Editing a minibinder against a Fic family protein

The target was a Fic family protein from Fusobacteriales.

Target sequence: MSVWGGTDWKPEIPDKEKVNDSLNKILESENSATEKAINLMLYLMRSQLFYDGNKRTSMMAANQVMIQNGAGIISVPIKYQEEFLELLVKFYETNNMDEIKELIYNHCIDGINFKRE

Starting binder sequence: QLTLAERVAEMEEIMKRMLERSESDDDGELEISVKKAIEIIREVGFTEEMPFYTEEETALLIIRFVKRMLETGMFDDDDN

The structures and all effects on binding described here were predicted by computer, not measured.

Round 1 made the edit F52Y in a binder loop, where Phe52 lay against the target's Asn69 and Gly70. Predicted binding was about the same as for the starting design, which remained the parent, the best design so far. Tyr52 kept those neighbors, and its added hydroxyl gained no hydrogen bond to the target.

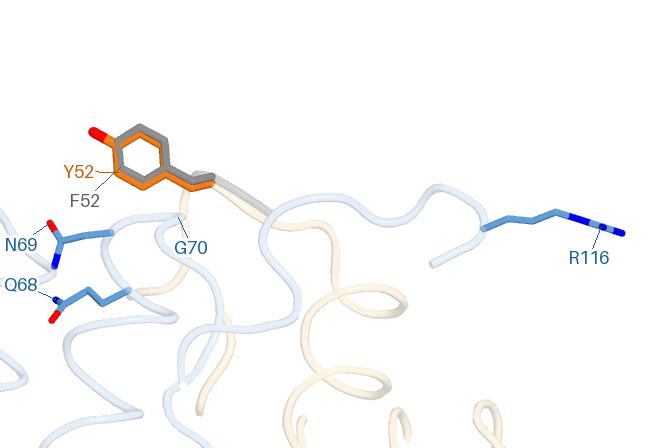
F52Y near the target's Gln68, Asn69 and Gly70, with the old side chain in gray, the new one in orange and target residues in blue. In every panel, a dashed line is a polar contact in that particular model; the description keeps to bonds found in a majority of the models.

In round 2, E57G removed a side chain in the binder's third helix that rested on the target's Phe114. The variant was predicted to bind about as well as the parent and was set aside. Gly57 only grazed Phe114 and Lys115. The glutamate probably contributed little, although new contacts from the binder's Phe52 and Tyr53 may have offset its loss.

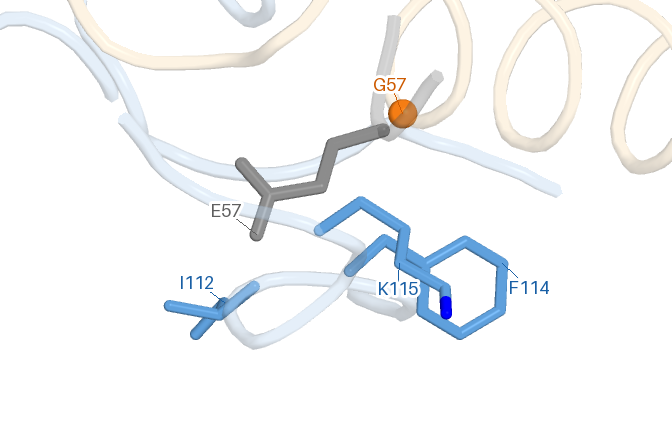
E57G with the target's Ile112, Phe114 and Lys115.

Round 3 combined R7L and L60R. Arg7, in the binder's first helix, leaned on the target's Gln64, while Leu60, in the third, hardly reached the target's Ile112. This design was predicted to bind more tightly and became the parent. Leu7 nestled against the target's Leu40 and Ala61 and made a backbone hydrogen bond to Gln64, and Arg60 lay against Phe114. The binder's N-terminus also gained backbone hydrogen bonds to the target's Asn20 and Asn24, though its Glu12 lost a hydrogen bond to the target's Thr57. Leucine plausibly suited the nonpolar patch better than a charged residue, and arginine can interact favorably with an aromatic ring, but neither edit was tested alone.

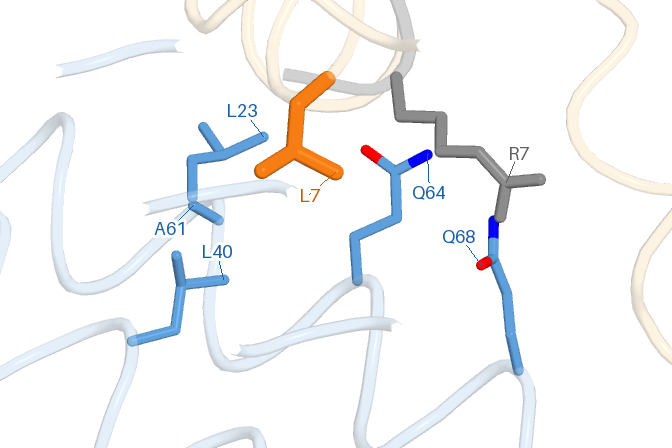
R7L with the target's Leu23, Leu40, Ala61 and Gln64.

Round 4 paired Y53N with R68Q. The binder's loop residue Tyr53 covered the target's Ile67 and Gly70 and hydrogen bonded to the backbone of Gly70 and Gly72. Arg68, in the third helix, had a hydrogen bond to the target's Ser75 and a salt bridge to Asp110. The pair was predicted to bind more weakly and was dropped. Asn53 scarcely met Ile67 and Gly70, and Gln68 still touched Ser75 but made neither polar interaction. The shorter side chains probably could not span these gaps, though the cost could not be divided between them.

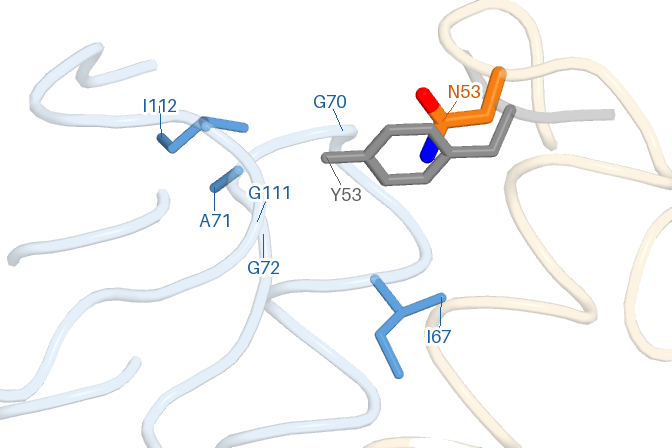
Y53N with the target's Ile67, Gly70 and Gly72.

The edit in round 5 was F46Y, at a binder loop position that contacted the target's Gln64 and Ile67. The variant was predicted to bind more tightly, so it replaced the parent. Tyr46 gave up Ile67 but stayed against Gln64 and formed a hydrogen bond to it. Nearby, the binder's Leu7 settled against Gln64 and left Leu40. The hydroxyl was the likely source of the gain, since it gave the glutamine's amide a partner while preserving the ring.

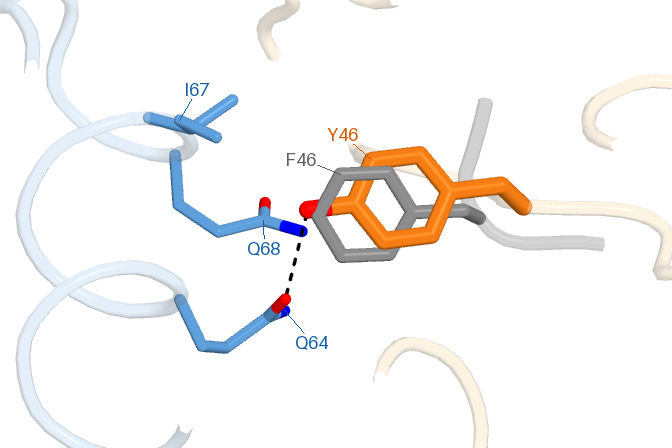
F46Y with the target's Gln64, Ile67 and Gln68.

Round 6 tried R68F. In the new parent, Arg68 hydrogen bonded to the target's Ser75 and ran along Val76 and Pro77. Predicted binding hardly changed, and the arginine stayed. Phe68 lost the hydrogen bond but lay against Met59, Ser75 and Val76, so nonpolar contact may have compensated. Arginine was apparently not essential here, which hinted, without proving it, that losing Tyr53 had mattered more in round 4.

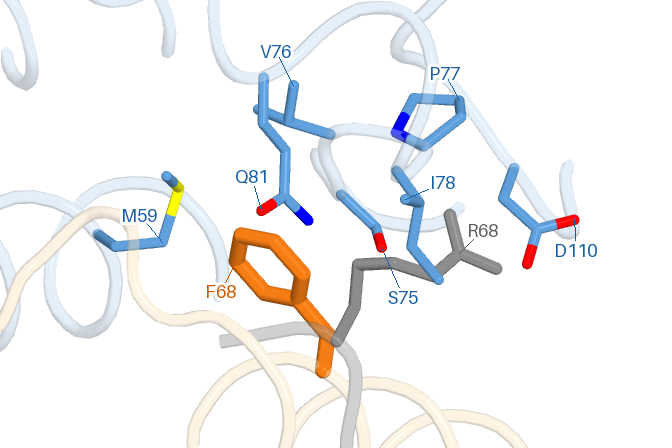
R68F with the target's Met59, Ser75, Val76 and Pro77.

Round 7 joined I14V to F52Y. Ile14, in the binder's first helix, had no lasting contact with the target, and Phe52 now touched the target's Gln68, Asn69 and Gly70. The result was predicted to bind much like the parent, and neither edit was kept. Val14 also stayed clear of the target, while Tyr52 reproduced the phenylalanine's contacts.

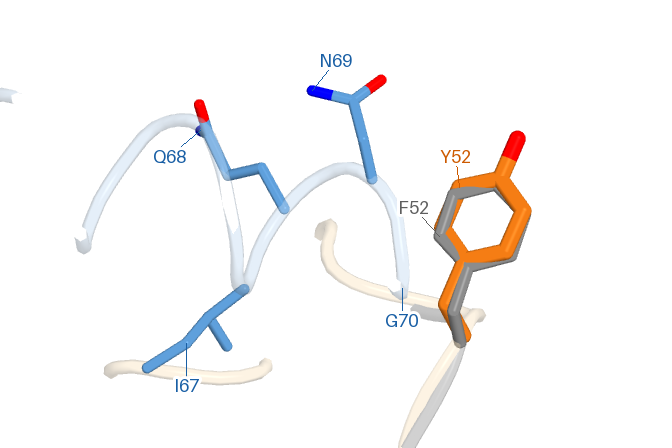
F52Y with the target's Gln68, Asn69 and Gly70.

In round 8, R64K altered a residue in the binder's third helix that touched the target's Ile73 and formed a salt bridge with Asp110. Binding was predicted to be essentially unchanged, and the parent stood. Lys64 preserved both interactions, suggesting that either long, positively charged side chain could serve.

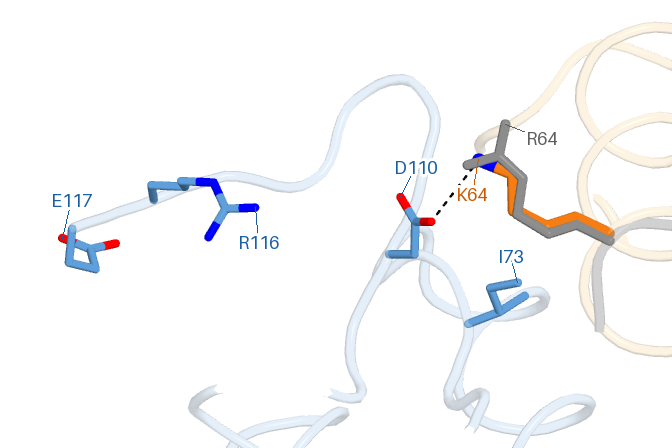
R64K with the target's Ile73 and Asp110.

Round 9 introduced D78N in the binder's fourth helix, where Asp78 made a salt bridge with the target's Lys55. The variant was predicted to bind neither more tightly nor more weakly and was not adopted. Asn78 lost the bridge and only brushed the target's Asp52 and Gly53. Charge pairs exposed to water often contribute little, which may have been the case here.

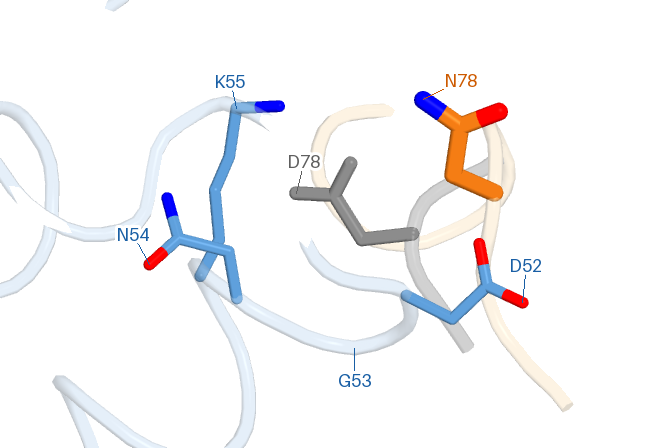
D78N with the target's Asp52, Gly53 and Lys55.

Round 10 applied F52Y alone to the current parent, again at the ring beside the target's Gln68, Asn69 and Gly70. Predicted binding stayed level, so Phe52 remained. Tyr52 had the same contacts. Unlike the hydroxyl at position 46, this one found no partner on the target, which probably explained the different results of the same substitution.

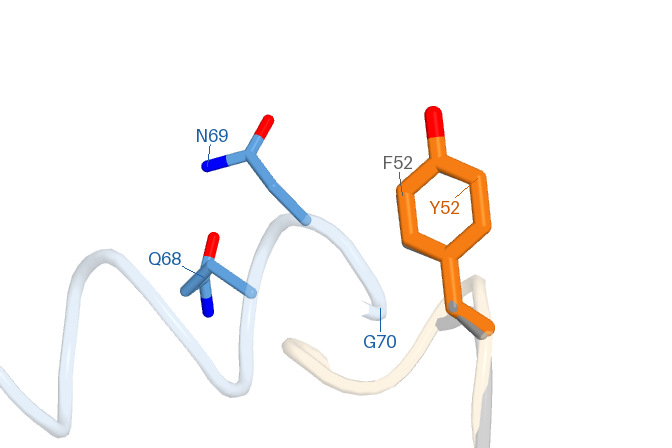
F52Y beside the target's Gln68, Asn69 and Gly70.

For round 11, T72D changed a binder loop residue that sat against the target's Ile78 and Gln81. This variant was predicted to bind comparably and was passed over. Asp72 held on to Gln81 but not Ile78. Aspartate lacks threonine's methyl group, and that small nonpolar contact seemed dispensable.

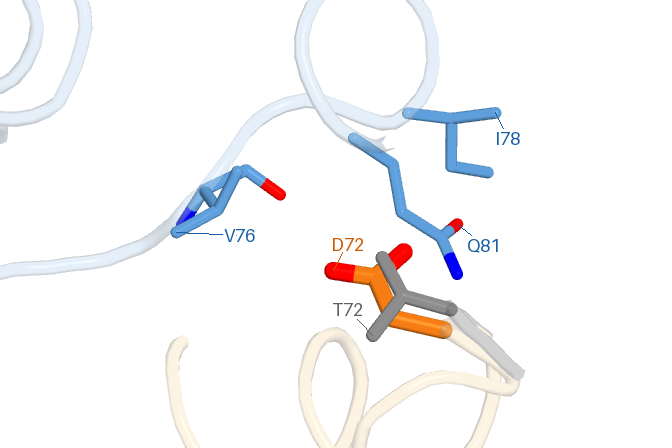
T72D with the target's Val76, Ile78 and Gln81.

Round 12 shortened the binder's Glu57, which rested on the target's Phe114, through E57D. No appreciable change in binding was predicted, and the parent was retained. Asp57 still reached Phe114. Together with the glycine variant, this suggested that side chain length mattered little here.

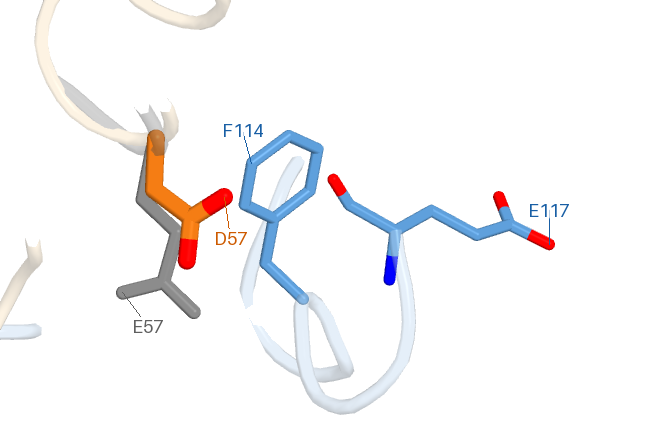
E57D with the target's Phe114 and Glu117.

Round 13 tested L70I in the binder's third helix, where Leu70 made only glancing contact with the target's Arg56. Predicted binding was similar to the parent's, and the edit was left out. Ile70 had no persistent target contact, so there was probably little to gain or lose.

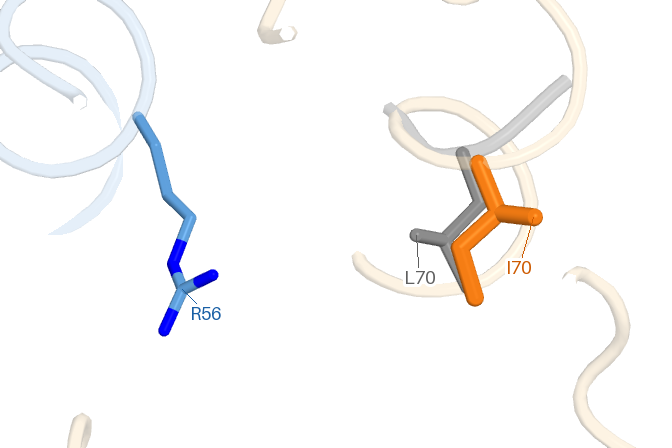
L70I with the target's Arg56.

Round 14 put F52Y together with D79N. Phe52 lay along the target's Gln68, Asn69 and Gly70, while Asp79, in the binder's fourth helix, hydrogen bonded to the backbone of the target's Gly53 and formed a salt bridge with Arg56. The pair was predicted to bind about as tightly as the parent and went no further. Tyr52 kept the ring's contacts, but Asn79 came away from the target. Since F52Y alone had been neutral, the aspartate's interactions appeared to add little.

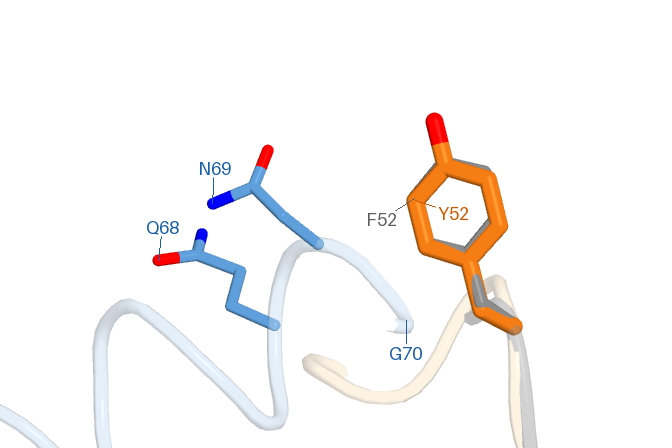
F52Y next to the target's Gln68, Asn69 and Gly70.

In round 15, F52K and D78N replaced the ring beside the target's Gln68, Asn69 and Gly70 and the acid paired with the target's Lys55. Predicted binding was again little different, leaving the parent in place. Lys52 touched Asn69 and Gly70, and Asn78 merely skimmed the target's Asp52. With D78N already neutral alone, position 52 seemed not to need an aromatic ring.

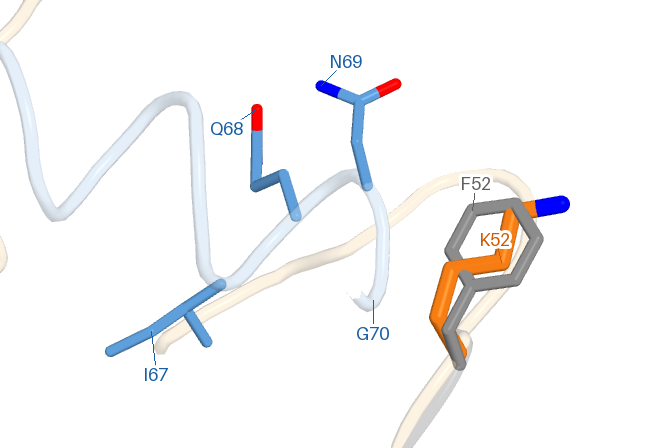
F52K with the target's Gln68, Asn69 and Gly70.

Round 16 made Q1H at the binder's N-terminus, where Gln1 touched the target's Asn24. The variant was predicted to bind on a par with the parent and was not carried forward. His1 contacted the target's Asn20 and Asn24 and hydrogen bonded to the latter. These added contacts did not explain the flat result, although chain ends are often too mobile to profit from them.

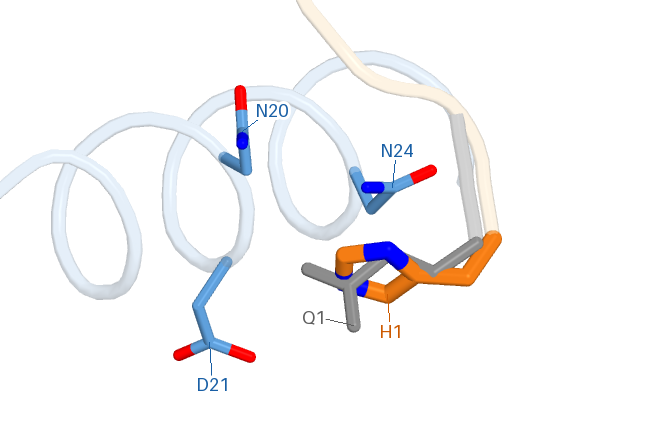
Q1H with the target's Asn20, Asp21 and Asn24.

Round 17 combined L7M and N80Q. The binder's Leu7 sat against the target's Ala61 and Gln64, and its C-terminal Asn80 had no stable target contact. This design was predicted to bind far more weakly and was discarded. Met7 kept Gln64 but lost Ala61, and the binder's first three residues lost their contacts with the target's Asn20 and Asn24. Gln80 remained away from the target. L7M was therefore the likelier cause, perhaps because branched leucine seated the start of the helix better than flexible methionine, but the edit was not isolated.

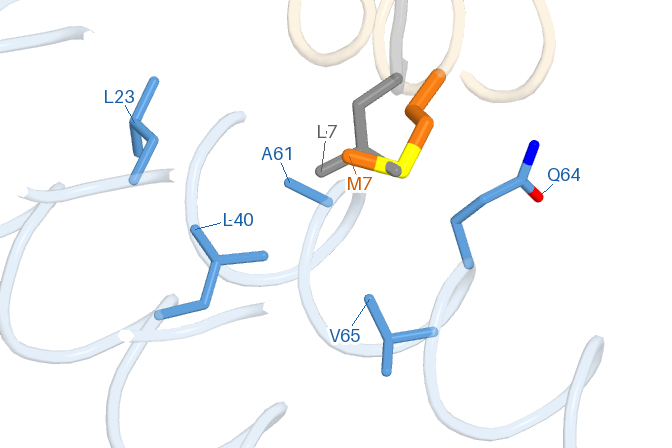
L7M with the target's Leu40, Ala61 and Gln64.

The best design overall came from round 5 and carried R7L, L60R and F46Y.

Final binder sequence: QLTLAELVAEMEEIMKRMLERSESDDDGELEISVKKAIEIIREVGYTEEMPFYTEEETARLIIRFVKRMLETGMFDDDDN

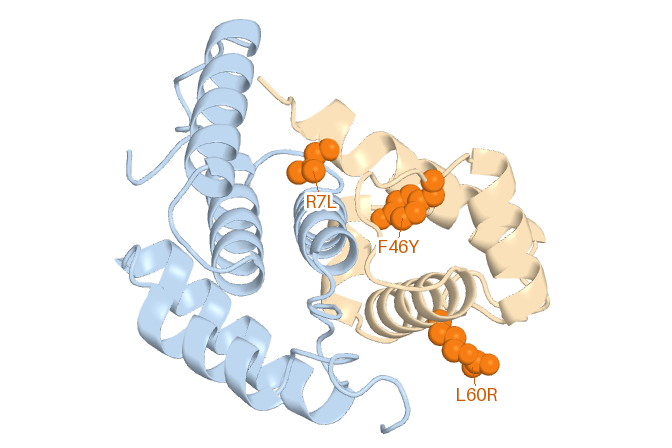
The final complex, with the target in pale blue, the binder in pale orange and side chains that differ from the start as orange spheres.

For this target, the predictions favored a binder with leucine at position 7 against the target's Ala61 and Gln64, tyrosine at 46 hydrogen bonded to Gln64, and tyrosine at 53 reaching the backbone of Gly70 and Gly72. Arginine at 60, beside the target's Phe114, shared in a predicted gain. Only the benefit of Tyr46 was shown by a single edit. The binder's Leu4, Val8, Met11, Met15, Leu61, Phe65, Met69, Met74 and Phe75 supplied a broad nonpolar surface, much of it around the target's Met59 and Met60, but were never varied.

Binder position 64 accepted arginine or lysine opposite the target's Asp110, and position 68 accepted arginine or phenylalanine. Positions 1, 14, 52, 57, 70, 72, 78 and 79 tolerated the substitutions tried, with no predicted gain. The predictions argued against the Y53N and R68Q pair and, most strongly, against L7M with N80Q, the variant in which the binder's N-terminus lost its hold on the target's Asn20 and Asn24.